# Tuning a nanobody against a JAB domain-containing protein

The target is a JAB domain-containing protein from Moraxellaceae, possibly one domain of a longer chain. Its binding site combines a largely hydrophobic helical face with a nearby strand.

Target sequence: MIKHIFTFDNLSPIKNILIEDIVIKYMRQYQQIEKGLPEACGILMGEKRGINQEYLILKHISMPQHSDIRQPYYYHRQTKGHQEILNHYHKLTNGTIQYMGEWHTHPQKIAKPSLTDYIAWLQTCKYFSNVVLIFYIVGNEQDWIGIQMNERIFEPIEYELES

Starting nanobody (VHH): QVQLQESGGGVVGPGGSLRLACAFSGRTSSINLMAWFRQTPGEERDFVAAIGSDGSEISYGDFVEGRFTITRDNAKNTVNLQMNFLKPEDTADYYCAAGRFTPYRVKFDYWGQGTQVTVSS

A model of the two together, with the target as the first chain:
């Protein structure tokens, strides 16, 4: 089983994010590799581990839902479908799987956050005061990942594949 | 220290237009992002629009749907929000905000007092 491991420095509130390869493959099904393909988004779901909850494990995502508004440079995620998926996994696992953040796609070769992304994430983090959230952007060749707690954003310093 | 003052709020019918202005002054060298937010009583603030200090990077909240335009007027030290095709659900207090963002931090440090927009049916 291939795992993607992202490591953060000692200034970060967390040490590692582990993402199972299947999670990344599901997100990459929505890459905007052809002109005019719509932007996609969803939520990230997983678990926190460790004595200080310093290890984050992504296990599931929600996919774009029929009710979502999706365009090449714009998306609007509707809560209904995504919340139902989260509630399903939360119930199935007796509360072990929880909301961990959000993902979306960019049409660019190398993904990086836009101003729109930073503003949206700040708004989300205000709703989740003092909680670390993961933000993942799918690019056409290179993805971007970061975490945010309140107003502070951290990027990993190392990345590895483990099989 | 940065001072922000909104103006241009008022009452308008559905489908109408309003132009909000935010005058800023003080030690503006520490800010690189200006924004508009709105709030109805008992709800969280909603992001409306943001513009970078050089006017090149612009962002809108989802509900804007192309109806609003944010601009910066360097000659007047103002940031303006042109609001067209107004709907009753646009009724809110509108706040100007200013802040600084970097790859490591996003925060709006300064806020105005707000200006009321009422769209009556």
């Amino acid at each position: 089983m291939i795992k993607h491991i992202f490591t953060f420095d000692n200034l970060s509130p967390i040490k590692n994010i582990l993402i199972e390869d299947i999670v990344i493959k599901y997100m990459r099904q929505y890459q905007q590799i052809e002109k005019g393909l719509p932007e996609a988004c969803g939520i990230l779901m997983g678990e926190k581990r460790g004595i200080n909850q310093e290890y984050l494990i992504l296990k599931h995502i929600s996919m774009p839902q029929h009710s979502d508004i999706r365009q090449p440079y714009y998306y609007h995620r509707q809560t209904k479908g995504h919340q139902e998926i989260l509630n399903h996994y939360h119930k199935l696992t007796n509360g072990t799987i929880q909301y961990m953040g959000e993902w979306h796609t960019h049409p660019q070769k190398i993904a990086k956050p836009s101003l729109t992304d930073y503003i949206a994430w700040l708004q989300t983090c205000k709703y989740f005061s003092n909680v670390v959230l993961i933000f993942y952007i799918v690019g056409n060749e290179q993805d971007w990942i970061g975490i945010q707690m309140n107003e502070r954003i951290f990027e990993p310093i190392e990345y590895e594949l483990e099989s | 220290q940065v001072q922000l003052q909104e103006s241009g709020g008022g009452v308008v019918g559905p489908g109408g237009s309003l132009r909000l202005a935010c005058a800023f002054s003080g030690r503006t060298s520490s800010i690189n992002l200006m924004a508009w937010f709105r709030q109805t009583p008992g709800e969280e603030r909603d992001f409306v629009a943001a513009i970078g200090s050089d006017g090149s990077e612009i962002s809108y909240g989802d509900f804007v749907e192309g109806r609003f335009t944010i601009t910066r007027d360097n000659a007047k030290n103002t940031v303006n929000l042109q609001m067209n095709f107004l709907k009753p659900e646009d009724t809110a207090d509108y706040y100007c905000a200013a802040g600084r963002f970097t790859p490591y931090r996003v925060k709006f440090d300064y806020w105005g007092q707000g200006t009321q927009v009422t769209v009556s049916s």

Numbering runs sequentially along each chain, with no antibody scheme. The helical face includes target L115, T116, Y118, I119 and L122, while target E151, R152 and I153 lead into the strand.

All structures and binding changes here are computed, and none has been checked by experiment. Each trial mutates the reference, meaning the best nanobody so far, and is compared with it.

## E57V + V106S

E57 in CDR2 rests against target L115, while V106 in CDR3 meets target Y118 and L122 and forms a backbone hydrogen bond with target E151. What happens when both change?

The variant is predicted to bind far worse, and its placement is uncertain. Serine may suit V106's hydrophobic surroundings poorly, but either mutation could be responsible.

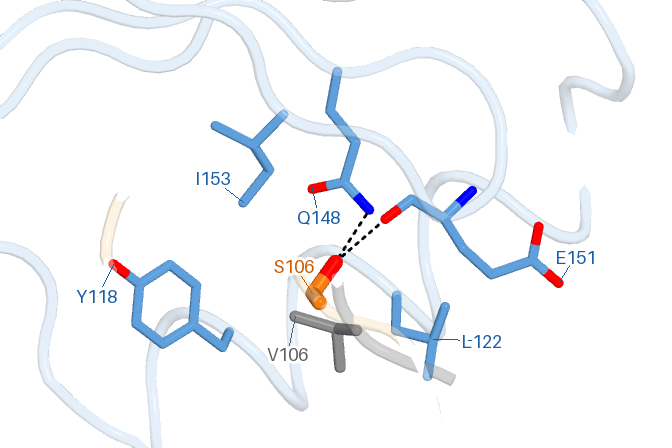
V106S near target Y118, L122 and E151, with the old side chain gray, the new one orange and target residues blue. Throughout, dashed lines are the polar contacts of just the one model drawn; the text counts only contacts that most of the models share.

## E57L

Is leucine a better neighbor for target L115 than E57?

The mutation is expected to reduce affinity. L57 only grazes L115, and the framework loses contacts with target H76 and Q123, though it gains one with Y127. Glutamate's longer reach may matter more here than hydrophobicity.

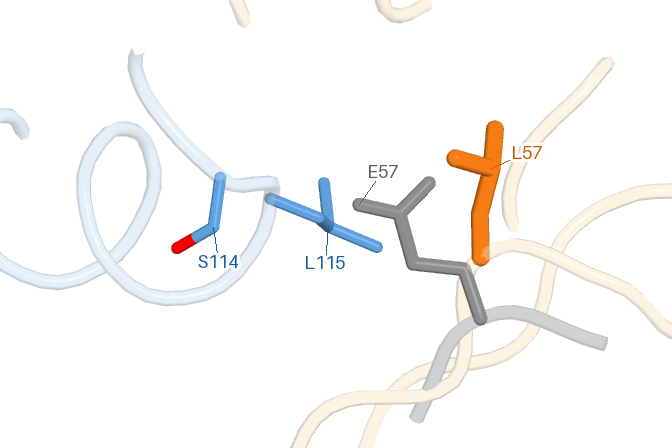
E57L beside target S114 and L115.

## K107L + F108L

In CDR3, K107 lies against target E151, and F108 covers target I119 and L122. Can leucines do these jobs?

A large drop in affinity is predicted, with no dependable picture of the complex. Losing a positive charge beside glutamate, an aromatic ring, or both could explain it.

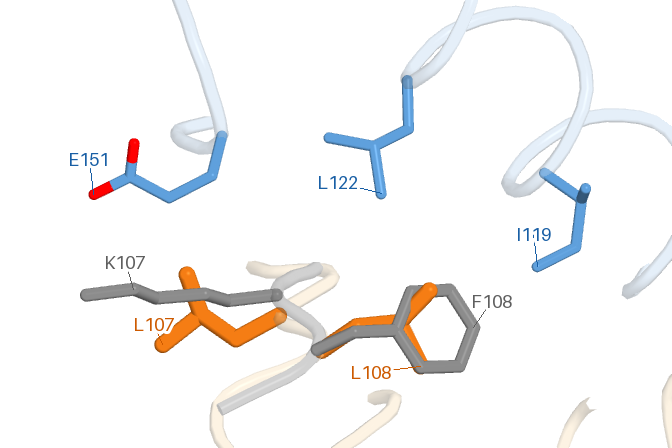
K107L + F108L with target I119, L122 and E151.

## F101D + R105S

F101 in CDR3 contacts target L115, and R105 just brushes target E151. How do small polar replacements fare?

This variant is predicted to bind worse, and its contacts cannot be read reliably. Aspartate beside a leucine is a plausible liability, although serine may contribute.

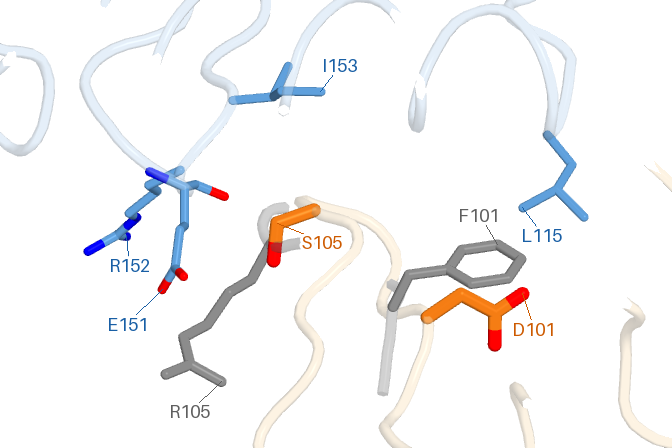
F101D + R105S with target L115, E151, R152 and I153.

## F108L

What if only F108, over target I119 and L122, becomes leucine?

Predicted affinity is about the same, so the reference stays. L108 retains just a light touch on L122, and contacts shift elsewhere, including a new salt bridge from binder R105 to target E151. The earlier paired loss therefore points to K107L or to the combination.

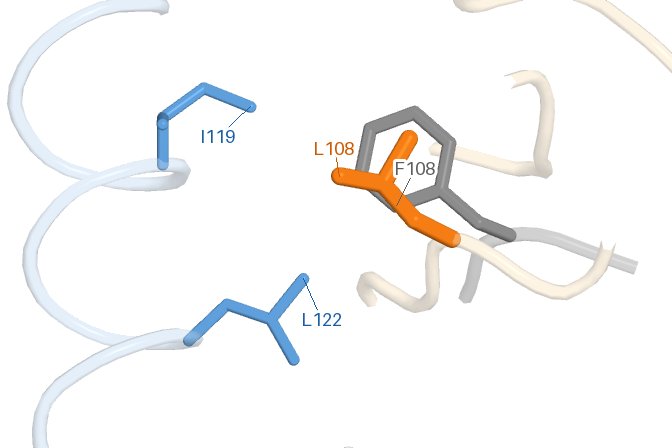
F108L near target I119 and L122.

## R105L

R105 makes only glancing contact with target E151. What does trading its charge for leucine do?

R105L is expected to enhance affinity and joins the reference. L105 settles against E151, probably using the carbon portion of that side chain. A compact nonpolar group can apparently serve better than a loosely placed opposite charge.

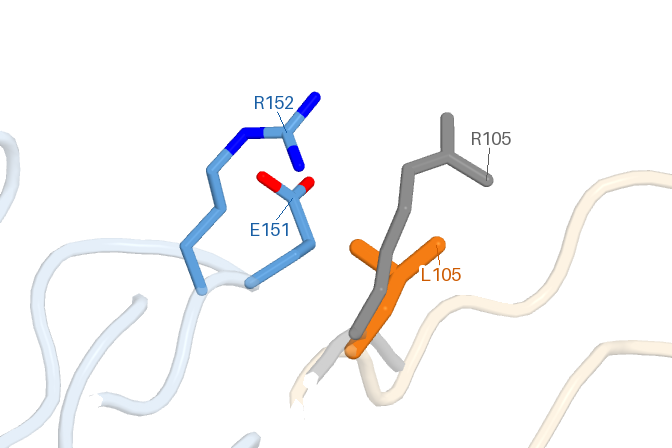
R105L beside target E151 and R152.

## A50P

A50 in CDR2 sits at the edge of contact with target L115 and I119. How does proline compare?

Binding is predicted to be essentially unchanged, and A50 is retained. P50 meets both residues more fully, but binder S59 loses its packing against target L115 and T116, which may cancel the gain.

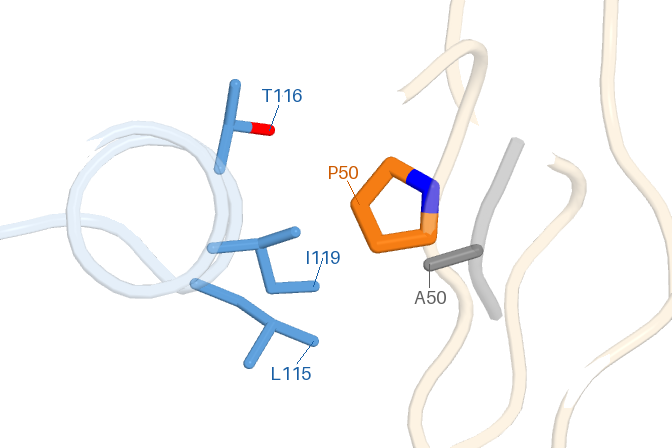
A50P with target L115, T116 and I119.

## I58R

I58 in CDR2 skims target L115. Does a long, charged side chain make a difference?

No real change in affinity is expected, and the reference stands. R58 is equally peripheral, suggesting that this side chain contributes little to the interface.

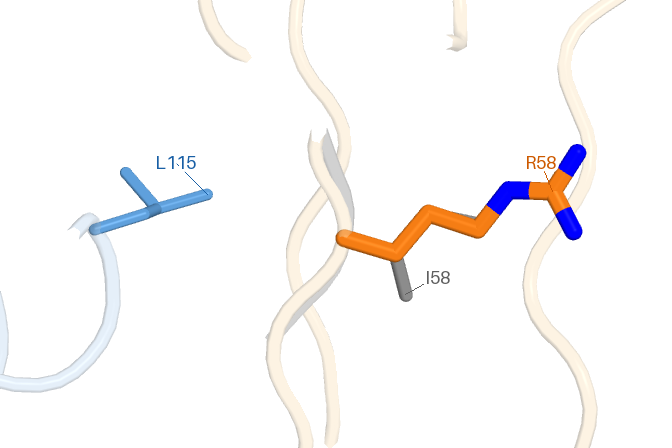
I58R near target L115.

## S59Y + F101Y

S59 in CDR2 nestles against target L115 and T116 and hydrogen-bonds to T116. F101 now contacts target L115 and Y118. What do tyrosines bring?

The pair is predicted to bind much worse, leaving the binding geometry unresolved. Tyrosine may crowd serine's small space, though the added hydroxyl at 101 cannot be excluded as a cause.

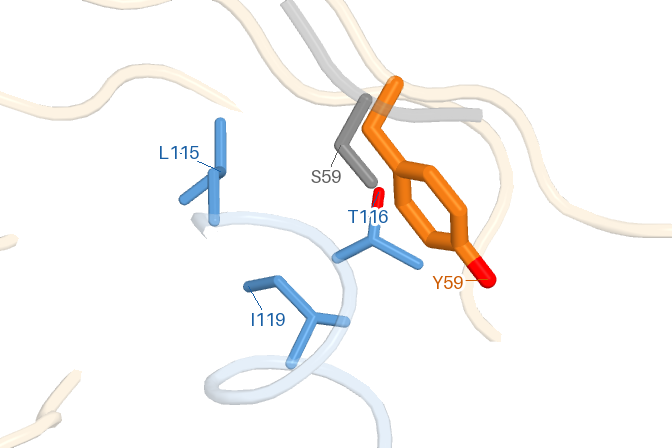
S59Y with target L115, T116 and I119.

## L33N + F101L

L33 in CDR1 and F101 both lean on target L115, with F101 also reaching target Y118. Can asparagine and leucine stand in?

Together they are expected to reduce affinity. N33 scarcely reaches L115, and L101 keeps only Y118. Thinner hydrophobic cover on L115 likely outweighs gains elsewhere, such as a salt bridge from binder K107 to target E151.

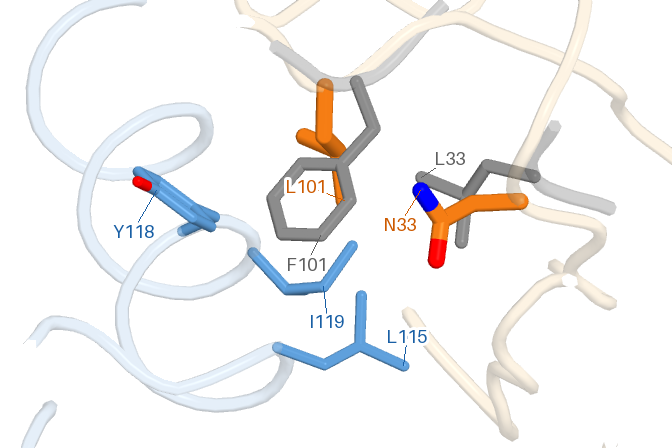
L33N + F101L with target L115, Y118 and I119.

## V106N

V106 pairs its backbone with target E151 and sets its side chain against target Y118 and L122. Does asparagine fit?

Predicted affinity falls sharply, and no trustworthy arrangement emerges. With only one mutation, the loss traces to position 106. This patch probably needs a nonpolar partner, which also fits the variant containing V106S.

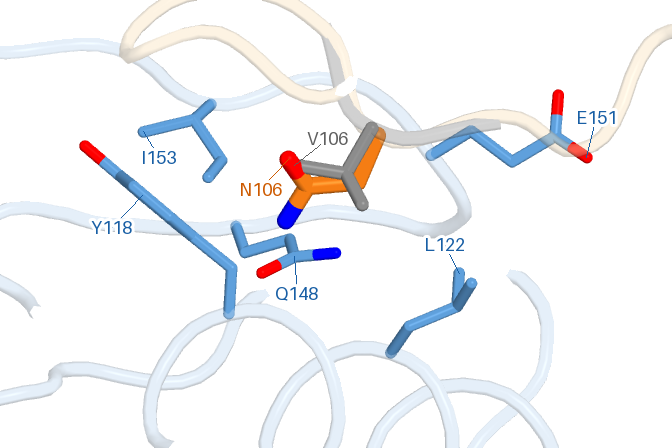
V106N with target Y118, L122, E151 and I153.

## A50L + F101S

A50 lightly touches target L115 and I119, while F101 spans target L115 and Y118. What follows from enlarging one and shrinking the other?

The variant is predicted to bind far worse and cannot be placed with confidence. Crowding at 50 and lost ring contact at 101 are both possible causes.

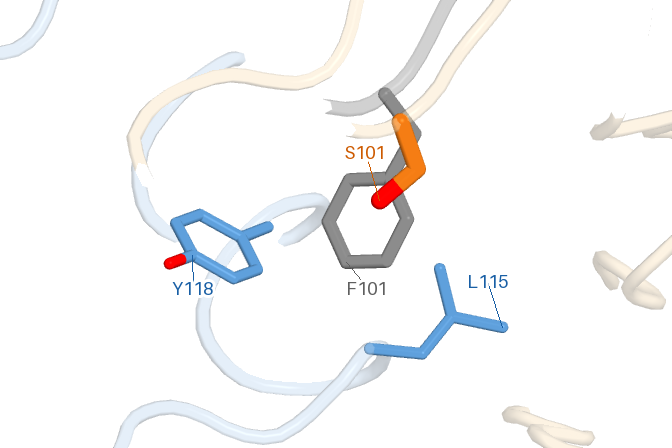
F101S near target L115 and Y118, with the variant overlaid on the reference's pose.

## D109V

D109 in CDR3 has no lasting contact with the target. Does valine there matter?

D109V is predicted to bind better and is carried forward. V109 also stays clear of the target, while binder V106 gains packing against target E151. An indirect effect on the loop is possible, but the contacts offer no clear explanation.

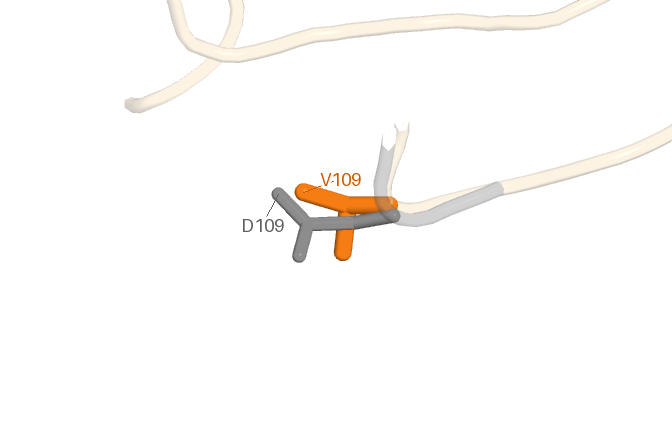
D109V, with no target residue close enough to draw.

## G52L + Y104E

G52 in CDR2 makes no regular target contact, and Y104 in CDR3 hydrogen-bonds to target I153, backbone to backbone. What do leucine and glutamate change?

The pair is expected to enhance affinity, and both enter the reference. L52 now presses against target L115, and E104 preserves the backbone bond, although some contacts elsewhere disappear, including binder D62's hydrogen bond to target H76. Extra cover on L115 is a plausible reason, but neither mutation is tested alone.

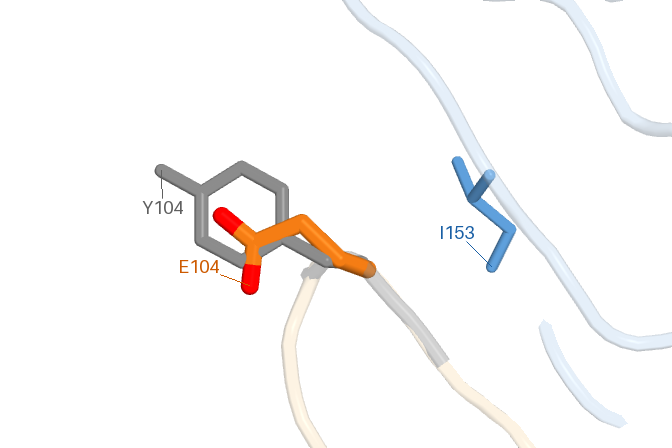
Y104E beside target I153.

## L105K + F108G

L105 lies along target E151 and R152, and F108 now rests on target L122. How do lysine and glycine perform?

Affinity is expected to drop steeply, and the docked position becomes uncertain. Lysine restores the charge that R105L removed, while glycine strips away a hydrophobic side chain and may loosen CDR3. Their shares cannot be separated.

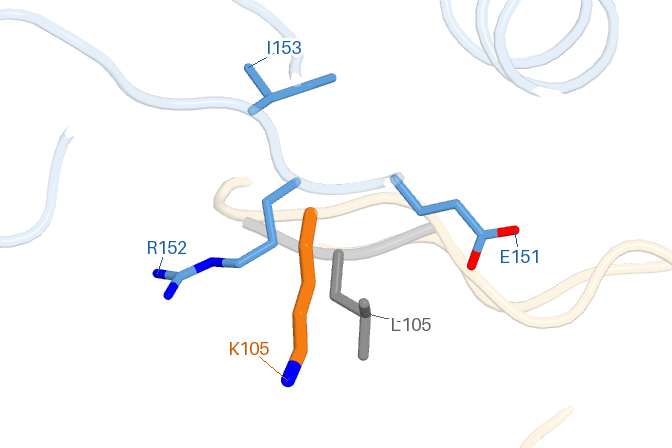
L105K with target E151, R152 and I153.

## E104Q

E104 holds target I153 through its backbone. What happens without its charge?

The variant is predicted to bind about equally well, so E104 stays. Q104 makes the same bond, as tyrosine did, suggesting that the main chain does the work here.

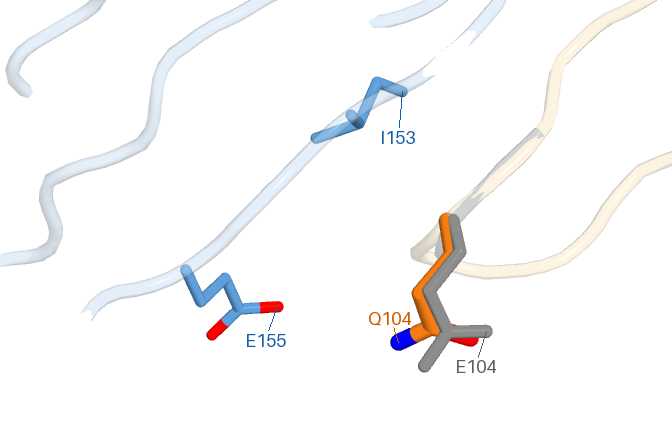
E104Q near target I153 and E155.

## S59I + P103F

S59 contacts target L115 and hydrogen-bonds to target T116, while P103 in CDR3 grazes target Y118 and I153. What comes of larger hydrophobic residues?

Much worse binding is predicted, with no reliable model of the interface. Isoleucine cannot supply serine's hydroxyl, and replacing proline may reshape the loop. Either could account for the result.

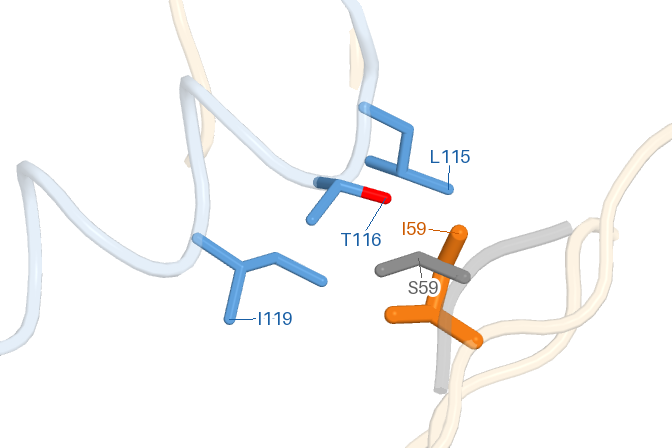
S59I with target L115, T116 and I119.

## V109D

V109 remains out of steady contact with the target. What does restoring aspartate do?

Predicted affinity hardly moves, and V109 is kept. D109 likewise makes no lasting contact, while binder F108 regains target I119. Valine's earlier benefit may therefore depend on the surrounding sequence, or be less secure than it seemed.

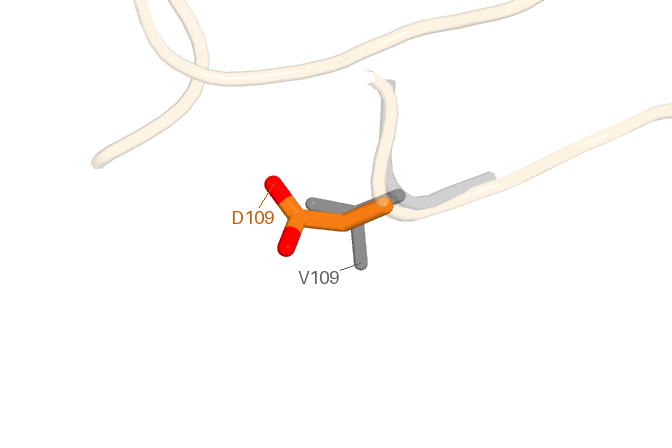
V109D, with no target residue near enough to show.

## The resulting design

The overall best carries G52L + Y104E + R105L + D109V. It is predicted to bind far better than the starting nanobody, with a confidently modelled interface.

Final sequence: QVQLQESGGGVVGPGGSLRLACAFSGRTSSINLMAWFRQTPGEERDFVAAILSDGSEISYGDFVEGRFTITRDNAKNTVNLQMNFLKPEDTADYYCAAGRFTPELVKFVYWGQGTQVTVSS

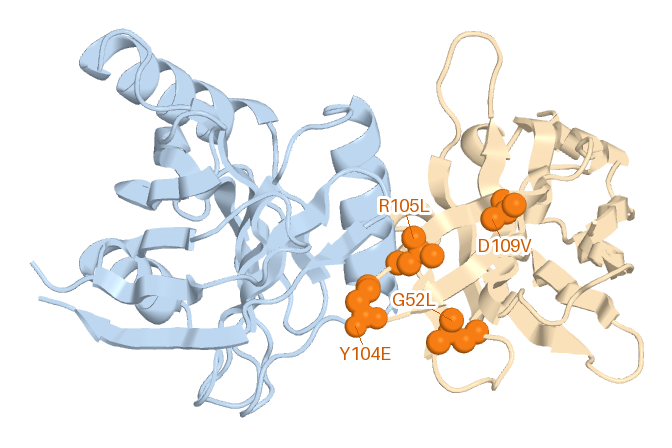
The final complex, with the target pale blue, the binder pale orange and side chains that differ from the start as orange spheres.

## What this target wants

The predictions favor hydrophobic cover on the target helix. Binder L52 and F101 meet target L115, F47 meets I119, V106 meets Y118 and L122, and F108 adds to L122. Valine at 106 has the most direct support, while leucine is tolerated at 108. Every variant replacing F101 is predicted to bind worse, though each carries a second mutation.

Beside the helix, the models favor keeping E57 against target L115 and the small S59 hydrogen-bonded to target T116. Along the strand, they favor backbone bonds from binder 104 and 106 to target I153 and E151, with nonpolar L105 and, less certainly, positive K107 alongside.

Binder positions 58 and 104 appear permissive, and the preference at 109 is doubtful. The predictions argue against a polar residue at 106 and leucine at 57. On the weaker evidence of paired mutations, they also discourage bulk at 59 and stripping hydrophobic side chains from 33, 101 or 108.